How does a protein grip a surface where greasy side chains sit among charges of both signs? This site on a ferredoxin from Halobacteria mixes valines, a leucine and a phenylalanine with an arginine and several acids, and covering one kind risks stripping water from the other.

The target: MTTESVDGETAYRVSVDLNACDGVFACLVRDDRFVEADGGLVGFDPADAVAPIDRTTEEVTATFRDESIDEAQAAAAACPLDAITVEEREGDA

Our starting nanobody: QVQLQESGGGLVQAGGSLRLSCAASGSVSYIDDAGWYRQAPGKQREFVAISHEDRTRYAGSVKGRFTISRDNAKNTVYLQMNSLEPEDTAVYYCNVYVNRQYYWGQGTQVTVSA

Modelled complex:
């Protein structure tokens, strides 16, 4: 049981499909939490994440709880290959 | 319905400079994202620089040496390349986001000799 919703804040997860990402990096210029990582692939600045960055060869995921979900959604919408997913967590999800 | 004209490539000695231009024409209302990418023979295309509004980001390998800029009156995007190295040799492509679509240029060759 993990209810983490707090007034004014949203819990959410941002994932990047590293196999789909083509390296345009529209996300980097819209959300400072996206960074260039090793091998020219996308990663996340861990400074604002609520858990360690979860990275595999196929996917990188960061978890946030804050008021900045709109920035992540803008980055996802700008991605030309739809490689970015933002998943809002409900209070008990 | 947007055409990109890239120019400014060529042969340059290591340590030299080049300025690439990418002029957008056609049904251009405004350029949202503007970026530069490069592809060396036998390699995947890699990110060089991107600009959106007042924000810019650069690949680590070019940071401090390259500068992206734009002239909105001319619908033109630039890449100033300083302190060029042989490893910068590649075809450089311009990419712009206009009318919720991405457009690519044809590429311009940059060759840096030792």
């Amino acid at each position: 049981m993990t209810t983490e919703s707090v007034d004014g804040e949203t819990a959410y997860r941002v994932s990047v499909d590293l196999n789909a990402c083509d390296g345009v990096f529209a996300c980097l210029v819209r959300d400072d939490r996206f960074v260039e990582a090793d091998g020219g692939l996308v990663g996340f600045d861990p400074a604002d994440a609520v858990a360690p960055i979860d990275r595999t060869t196929e996917e990188v995921t960061a978890t946030f709880r804050d008021e900045s979900i709109d920035e992540a959604q803008a980055a996802a919408a700008a991605c030309p290959l739809d490689a970015i997913t933002v998943e809002e967590r409900e209070g008990d999800a | 319905q947007v055409q990109l004209q890239e120019s400014g490539g060529g042969l340059v000695q290591a340590g030299g400079s080049l300025r690439l231009s990418c002029a957008a024409s056609g049904s251009v209302s405004y350029i949202d994202d503007a970026g530069w990418y490069r592809q060396a023979p036998g390699k995947q295309r890699e990110f060089v620089a991107i600009s959106h509004e007042d924000r810019t980001r650069y690949a680590g390998s070019v940071k401090g040496r390259f500068t992206i800029s734009r002239d909105n009156a001319k619908n033109t995007v630039y890449l100033q390349m300083n302190s060029l190295e042989p490893e910068d040799t590649a075809v450089y492509y311009c990419n712009v986001y206009v009318n919720r679509q991405y457009y690519w240029g044809q590429g311009t060759q940059v060759t840096v000799s030792a």

Every structure and effect on binding described here comes from computer prediction, not from experiment. Numbering runs sequentially along each chain, without an antibody scheme.

At the outset, the binder's CDR2 covers the target's helical L28, V29 and R30, its framework meets the loop bearing D22, V24 and F25, and its CDR3 reaches A78 and P80. Each mutant is built on, and compared with, the best design so far, which we call the reference.

Does T56I/R57K make the binder less effective in the model?

Prediction: No, more effective, and this becomes the reference. In CDR2, K57 keeps the arginine's packing against target L28 and V29 and its salt bridge to target D32, but loses a hydrogen bond to the L28 backbone. I56, like the threonine, only grazes V29. These contacts do not explain the gain.

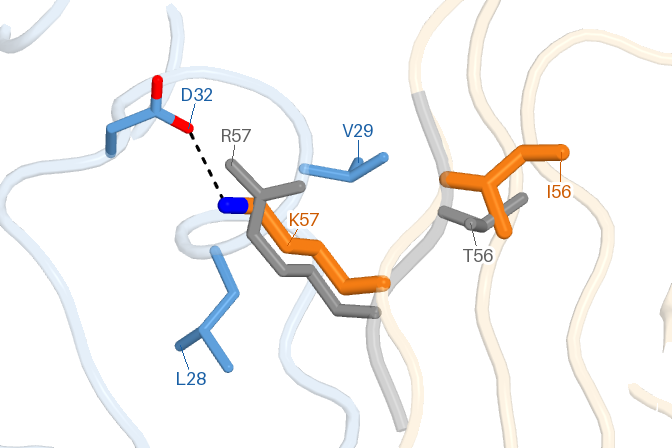
R57K and T56I beside target L28, V29 and D32, with old side chains gray, new ones orange and target residues blue. In every panel, a dashed line is a polar contact in that particular model; only those that persist from model to model count as bonds in the text.

Now, H52F/Y102D: good idea or bad idea for predicted binding?

Prediction: Bad idea; binding drops sharply. In the reference, CDR2's H52 rests on target V29 and R30 and hydrogen-bonds to R30, while CDR3's Y102 lies against target P80 and bonds to the A78 backbone. The mutant cannot be placed reliably, but phenylalanine lacks histidine's polar nitrogens and aspartate has no ring to cover a proline.

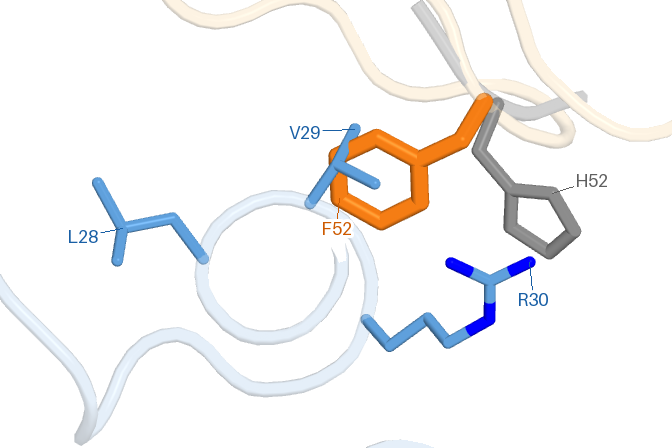
H52F laid onto the earlier design's pose, near target L28, V29 and R30.

What does H52D/Y102R do to computed affinity?

Prediction: It reduces it. An aspartate near target R30 sounds attractive, yet no dependable structure emerges to show a salt bridge. Both substitutions remove rings, one from target V29 and R30, the other from P80, and charge may be a poor replacement for that packing.

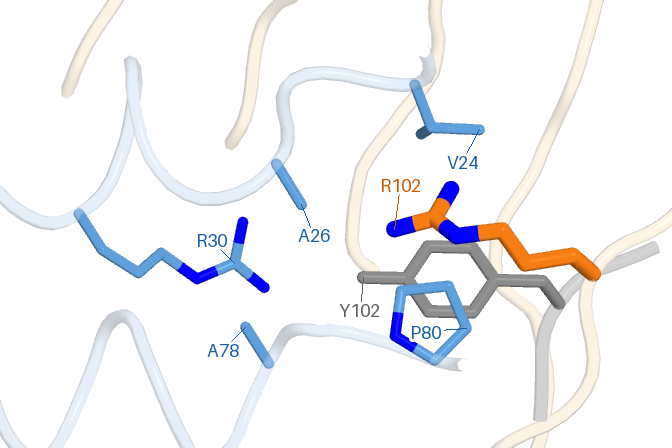
Y102R with target R30, A78 and P80.

Is the binder expected to be less effective with K57N/N95L?

Prediction: No, about equally effective, so the reference stays. N57 still meets target L28 but gives up V29 and the D32 salt bridge. Meanwhile CDR3's L95 settles against target V24, which the asparagine only brushed, and binder I50 gains contact with target A26. New hydrophobic packing may offset the lost ion pair.

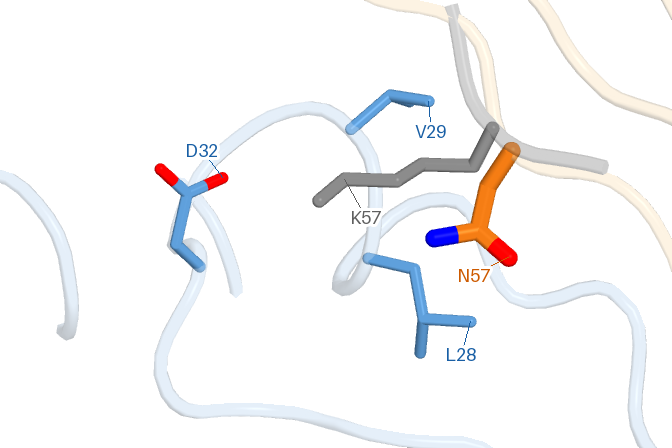
K57N with target L28, V29 and D32.

How about R55H/Y102S: good or bad for modelled binding?

Prediction: Bad; binding falls. CDR2's R55 lies along target V29, hydrogen-bonds to the R30 backbone and pairs with target D32. Histidine is shorter and mostly neutral, and serine offers target P80 little of the tyrosine's surface. With the mutant's placement uncertain, either loss could be responsible.

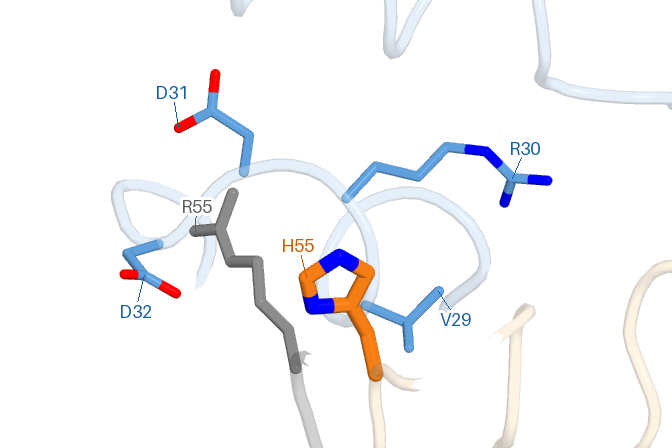
R55H with target V29, R30, D31 and D32.

A basic question: what does I50E/K57L do to predicted affinity?

Prediction: It lowers it greatly. CDR2's I50 sits against target V29, so a glutamate there would presumably bury a charge on a nonpolar surface. Leucine at binder position 57 also cannot keep the salt bridge to target D32. No trustworthy pose is available to check either explanation.

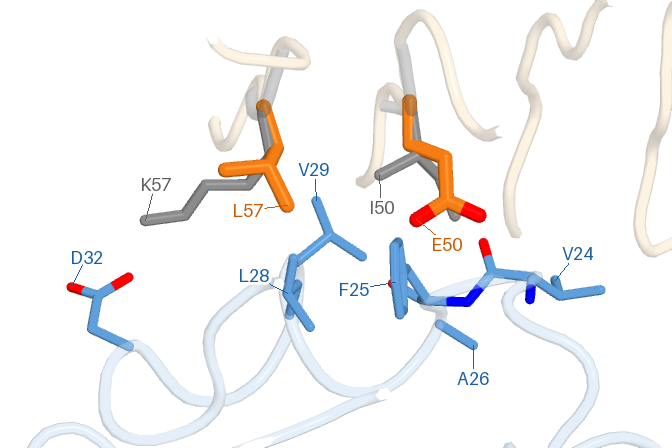
K57L and I50E laid onto the earlier design's pose, near target A26, L28, V29 and D32.

Does D33S/S51N weaken the computed hold on the target?

Prediction: Yes, it weakens it. CDR1's D33 forms a salt bridge with target R30, which the neutral serine scarcely reaches. CDR2 position 51 only skims target V29 before and after, so the lost partner for R30 is the likelier cause.

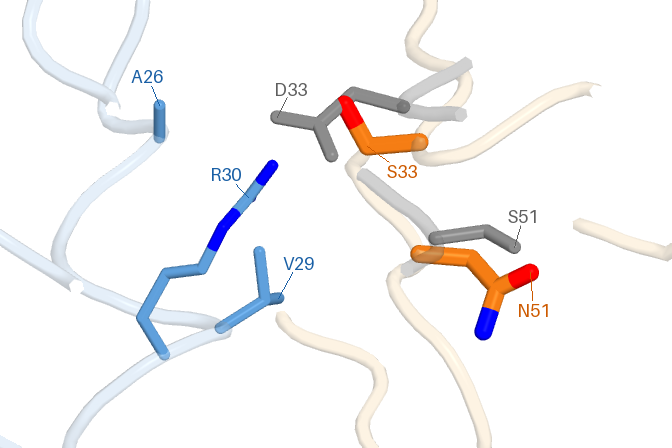
D33S and S51N with target A26, V29 and R30.

And D33T/K57R: good idea or bad, according to the model?

Prediction: Neither, really. Binding holds steady and the reference is kept. T33 replaces the salt bridge to target R30 with a hydrogen bond. R57 loses the pairing with target D32 but bonds to the backbones of target L28 and F34, and binder I50 picks up target A26. Hydrogen bonds and packing can apparently stand in for ion pairs here.

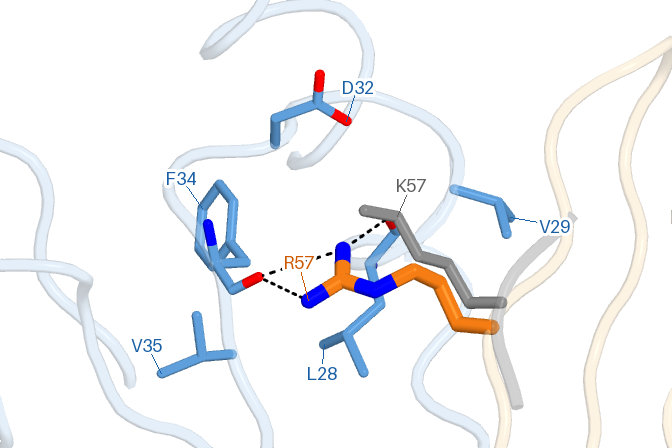
K57R with target L28, V29, D32 and F34.

What happens to expected affinity with R55T/K57G?

Prediction: It goes down. Both long, positive CDR2 side chains touch target V29 and pair with target D32 in the reference. Threonine and glycine have neither the reach nor the charge, and glycine may loosen the loop, though the mutant's binding geometry is unresolved.

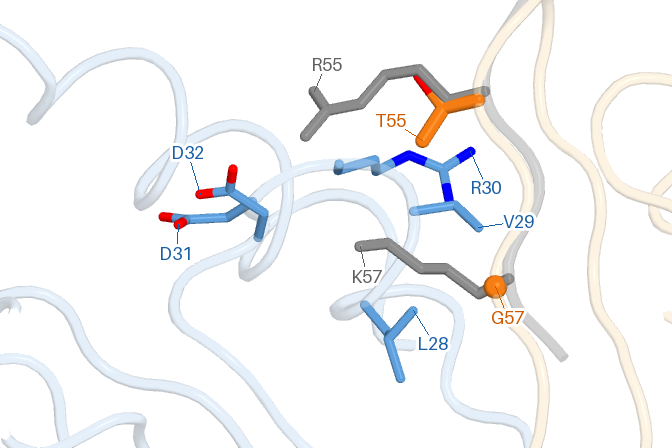
R55T and K57G with target L28, V29, R30 and D32.

Does H52W/R100W render the modelled binder less effective?

Prediction: Yes, far less effective. CDR3's R100 has no lasting contact with the target, so suspicion falls on binder position 52, where tryptophan may be too bulky for histidine's place against target V29 and R30. With two substitutions and no reliable pose, that remains an inference.

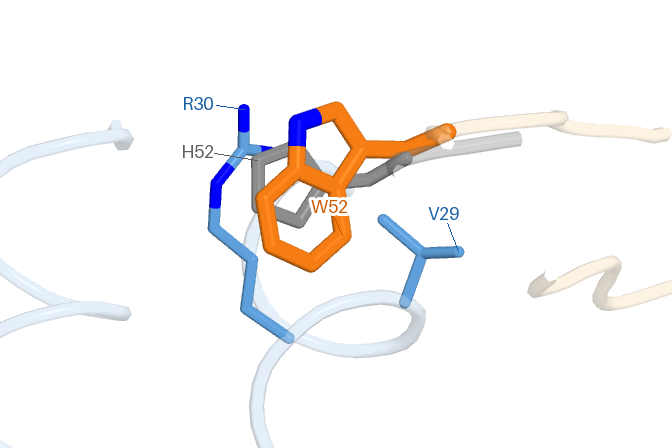
H52W with target V29 and R30.

Take N95I/Y102N: good or bad for computed binding?

Prediction: Bad; binding drops. Binder N95 hardly meets target V24, and leucine there was tolerated in an earlier pair. That points toward the loss of Y102's ring from target P80, although the complex is too uncertain to clear the differently branched isoleucine.

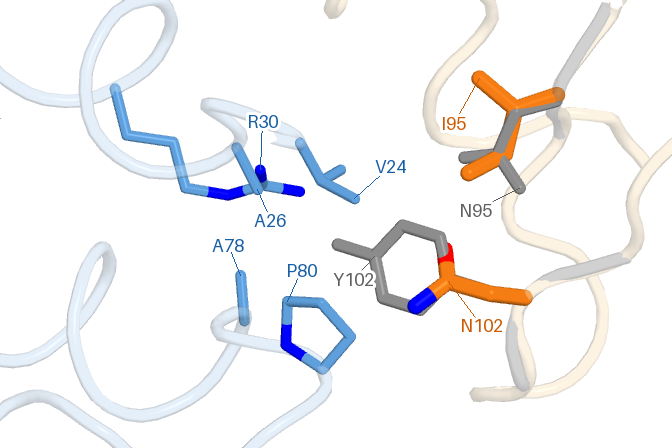
Y102N and N95I laid onto the earlier design's pose, near target V24, A78 and P80.

What does D32P/R55E in the binder do to predicted affinity?

Prediction: It reduces it. E55 still lies on target V29, but the bond to the R30 backbone is gone, and a negative charge now faces target D32 where a salt bridge stood. Repulsion is a plausible cause. In CDR1, P32 also loses the aspartate's faint contact with target R30.

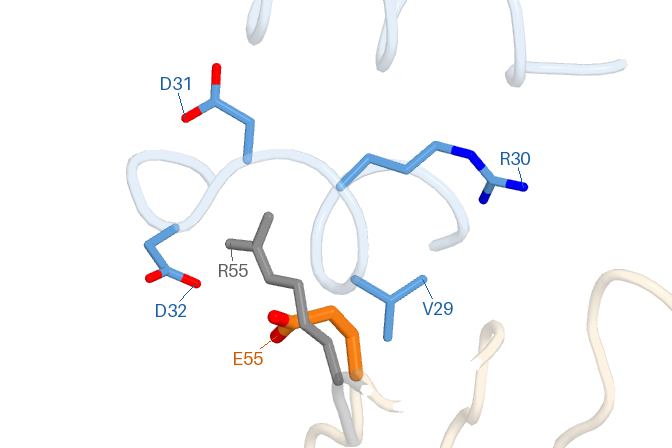
R55E with target V29, R30, D31 and D32.

Does R55Y/Y97G impair binding in the model?

Prediction: Yes, it does. Tyrosine cannot reproduce binder R55's salt bridge to target D32. CDR3's Y97 only grazes target R30, but glycine could make its loop floppier. The mutant finds no convincing pose, so we cannot separate these effects.

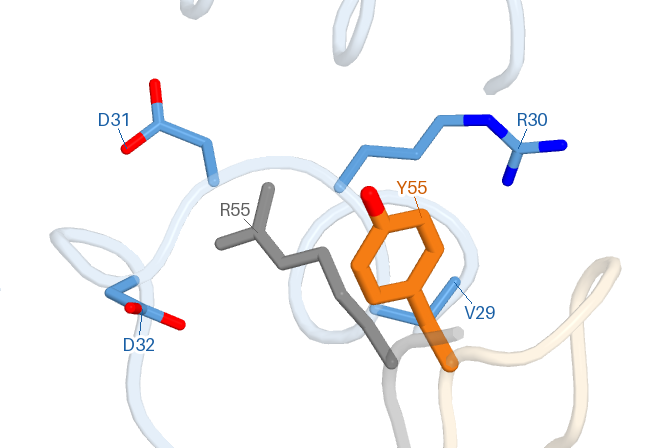
R55Y with target V29, R30, D31 and D32.

So, A59T/Y97A: good idea or bad idea for predicted binding?

Prediction: Good idea; affinity rises, and this is our new reference. In CDR2, A59 scarcely reaches E36 on a target strand, whereas threonine brings a hydroxyl and hydrogen-bonds to it. A97 gives up only a glancing contact with target R30. The new bond is the visible gain, though either substitution could contribute.

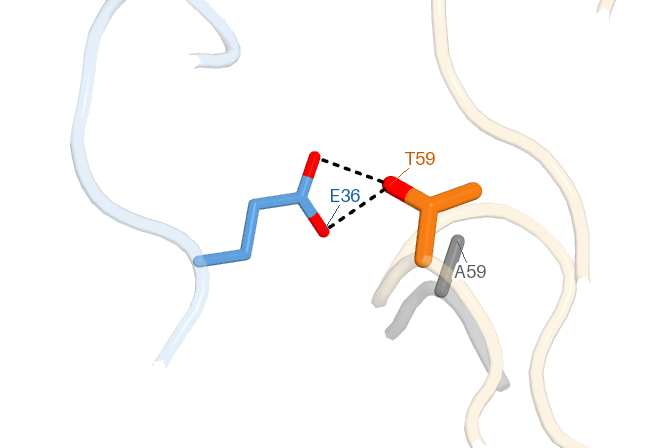
A59T with target E36.

How does R100N/Y102H affect computed affinity?

Prediction: It raises it, and both substitutions join the reference. H102 keeps the packing against target P80 while losing the hydrogen bond to the A78 backbone, suggesting that the ring matters more than that bond. Binder position 100 has no stable target contact either way, so the contacts leave the improvement itself unexplained.

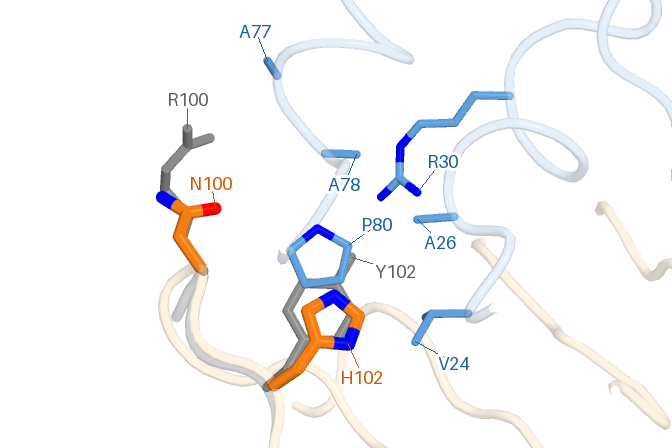
Y102H and R100N with target A77, A78 and P80.

Is D33A/I50F expected to make the binder less effective?

Prediction: Yes, much less. Alanine can offer target R30 neither D33's salt bridge nor a side-chain hydrogen bond, and phenylalanine may crowd the space where I50 meets target V29. Both are inferences, since no credible complex emerges.

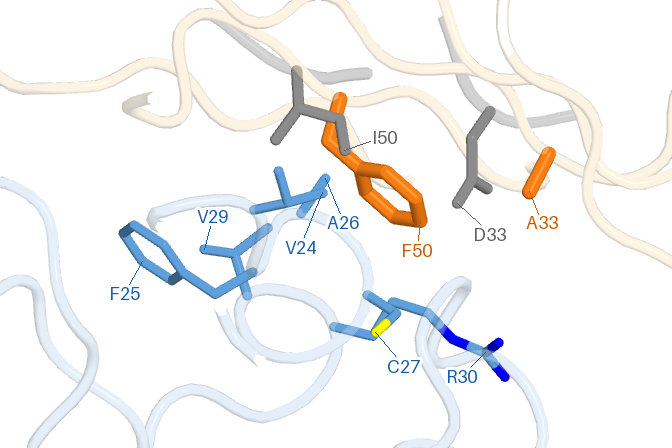
I50F and D33A with target A26, V29 and R30.

Consider D32E/S51R in the binder: good or bad for modelled binding?

Prediction: Good; affinity rises, and the mutant becomes the reference. Binder D32 has by now formed a salt bridge with target R30, which E32 does not keep, and R51 loses the serine's light touch on target V29. Neither new side chain steadily engages the target, so the contacts offer no reason for the gain.

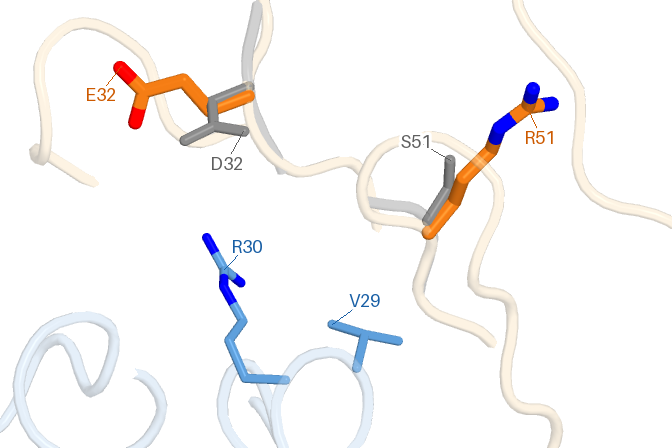
Binder D32E and S51R with target V29 and R30.

What does K57Q/N95Q do to expected affinity?

Prediction: It lowers it. Q57 preserves the packing on target L28 and V29 but loses the salt bridge to target D32, and Q95 still only brushes target V24. Compare K57N/N95L, which lost the same bridge: this time there is no new packing that might compensate.

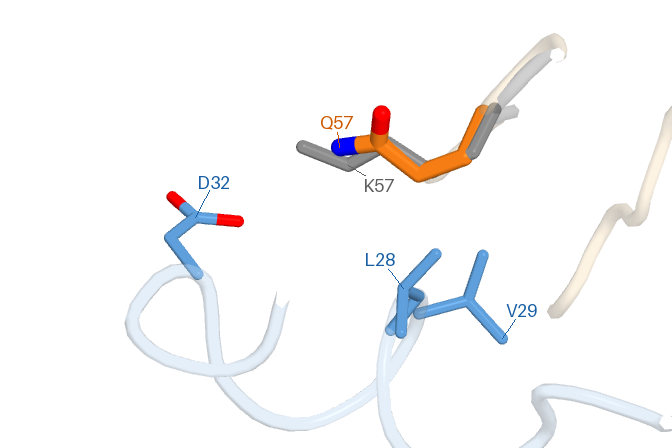
K57Q with target L28, V29 and D32.

Does I50W/R55Y leave the binder less effective in the model?

Prediction: Yes, by a wide margin. Binder I50 now fits against target A26 and V29, while R55 lies across V29 and R30 and bonds to the R30 backbone. Two broad aromatic side chains may not fit against this helix, though there is no reliable pose to confirm it.

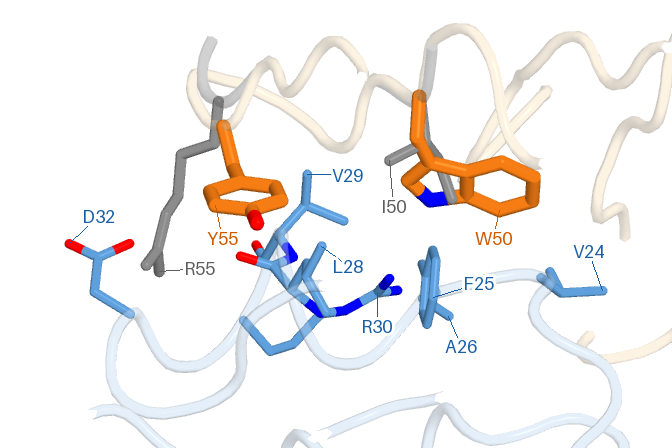
R55Y and I50W laid onto the earlier design's pose, near target A26, V29, R30 and D32.

The best design overall therefore carries T56I/R57K, A59T/Y97A, R100N/Y102H and D32E/S51R, and is predicted to bind far better than the start.

Its sequence: QVQLQESGGGLVQAGGSLRLSCAASGSVSYIEDAGWYRQAPGKQREFVAIRHEDRIKYTGSVKGRFTISRDNAKNTVYLQMNSLEPEDTAVYYCNVAVNNQHYWGQGTQVTVSA

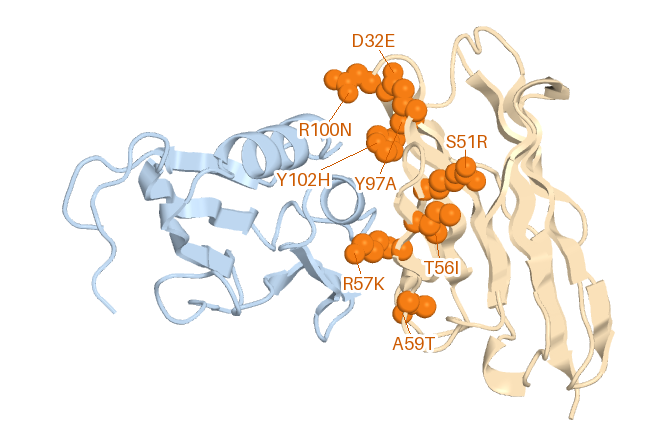
The whole final complex, target pale blue and binder pale orange, with side chains that differ from the start as orange spheres.

What, then, does this target want? The predictions favor close hydrophobic packing edged with polar partners. On the target helix, that means a moderately sized aliphatic residue, binder I50, against A26 and V29, and a small polar ring, binder H52, against V29 and R30. Binder position 33 should supply an acid or a hydrogen-bonding partner that reaches target R30. Long, positive side chains suit binder positions 55 and 57, covering target V29 with at least one pairing with target D32, unless other contacts compensate. At the edges, binder T59 bonds to target E36, and a ring at position 102, histidine or tyrosine, covers target P80.

The framework contributes contacts that no mutant tests: binder Y37 and W104 on target V24, F47 on target F25, and R45 paired with target D22.

Because substitutions come in pairs, single-position lessons remain provisional. Still, the predictions argue against bulky aromatics or acids at binder positions 50 and 52, replacing R55, leaving target R30 without a partner at position 33, and removing the ring at position 102.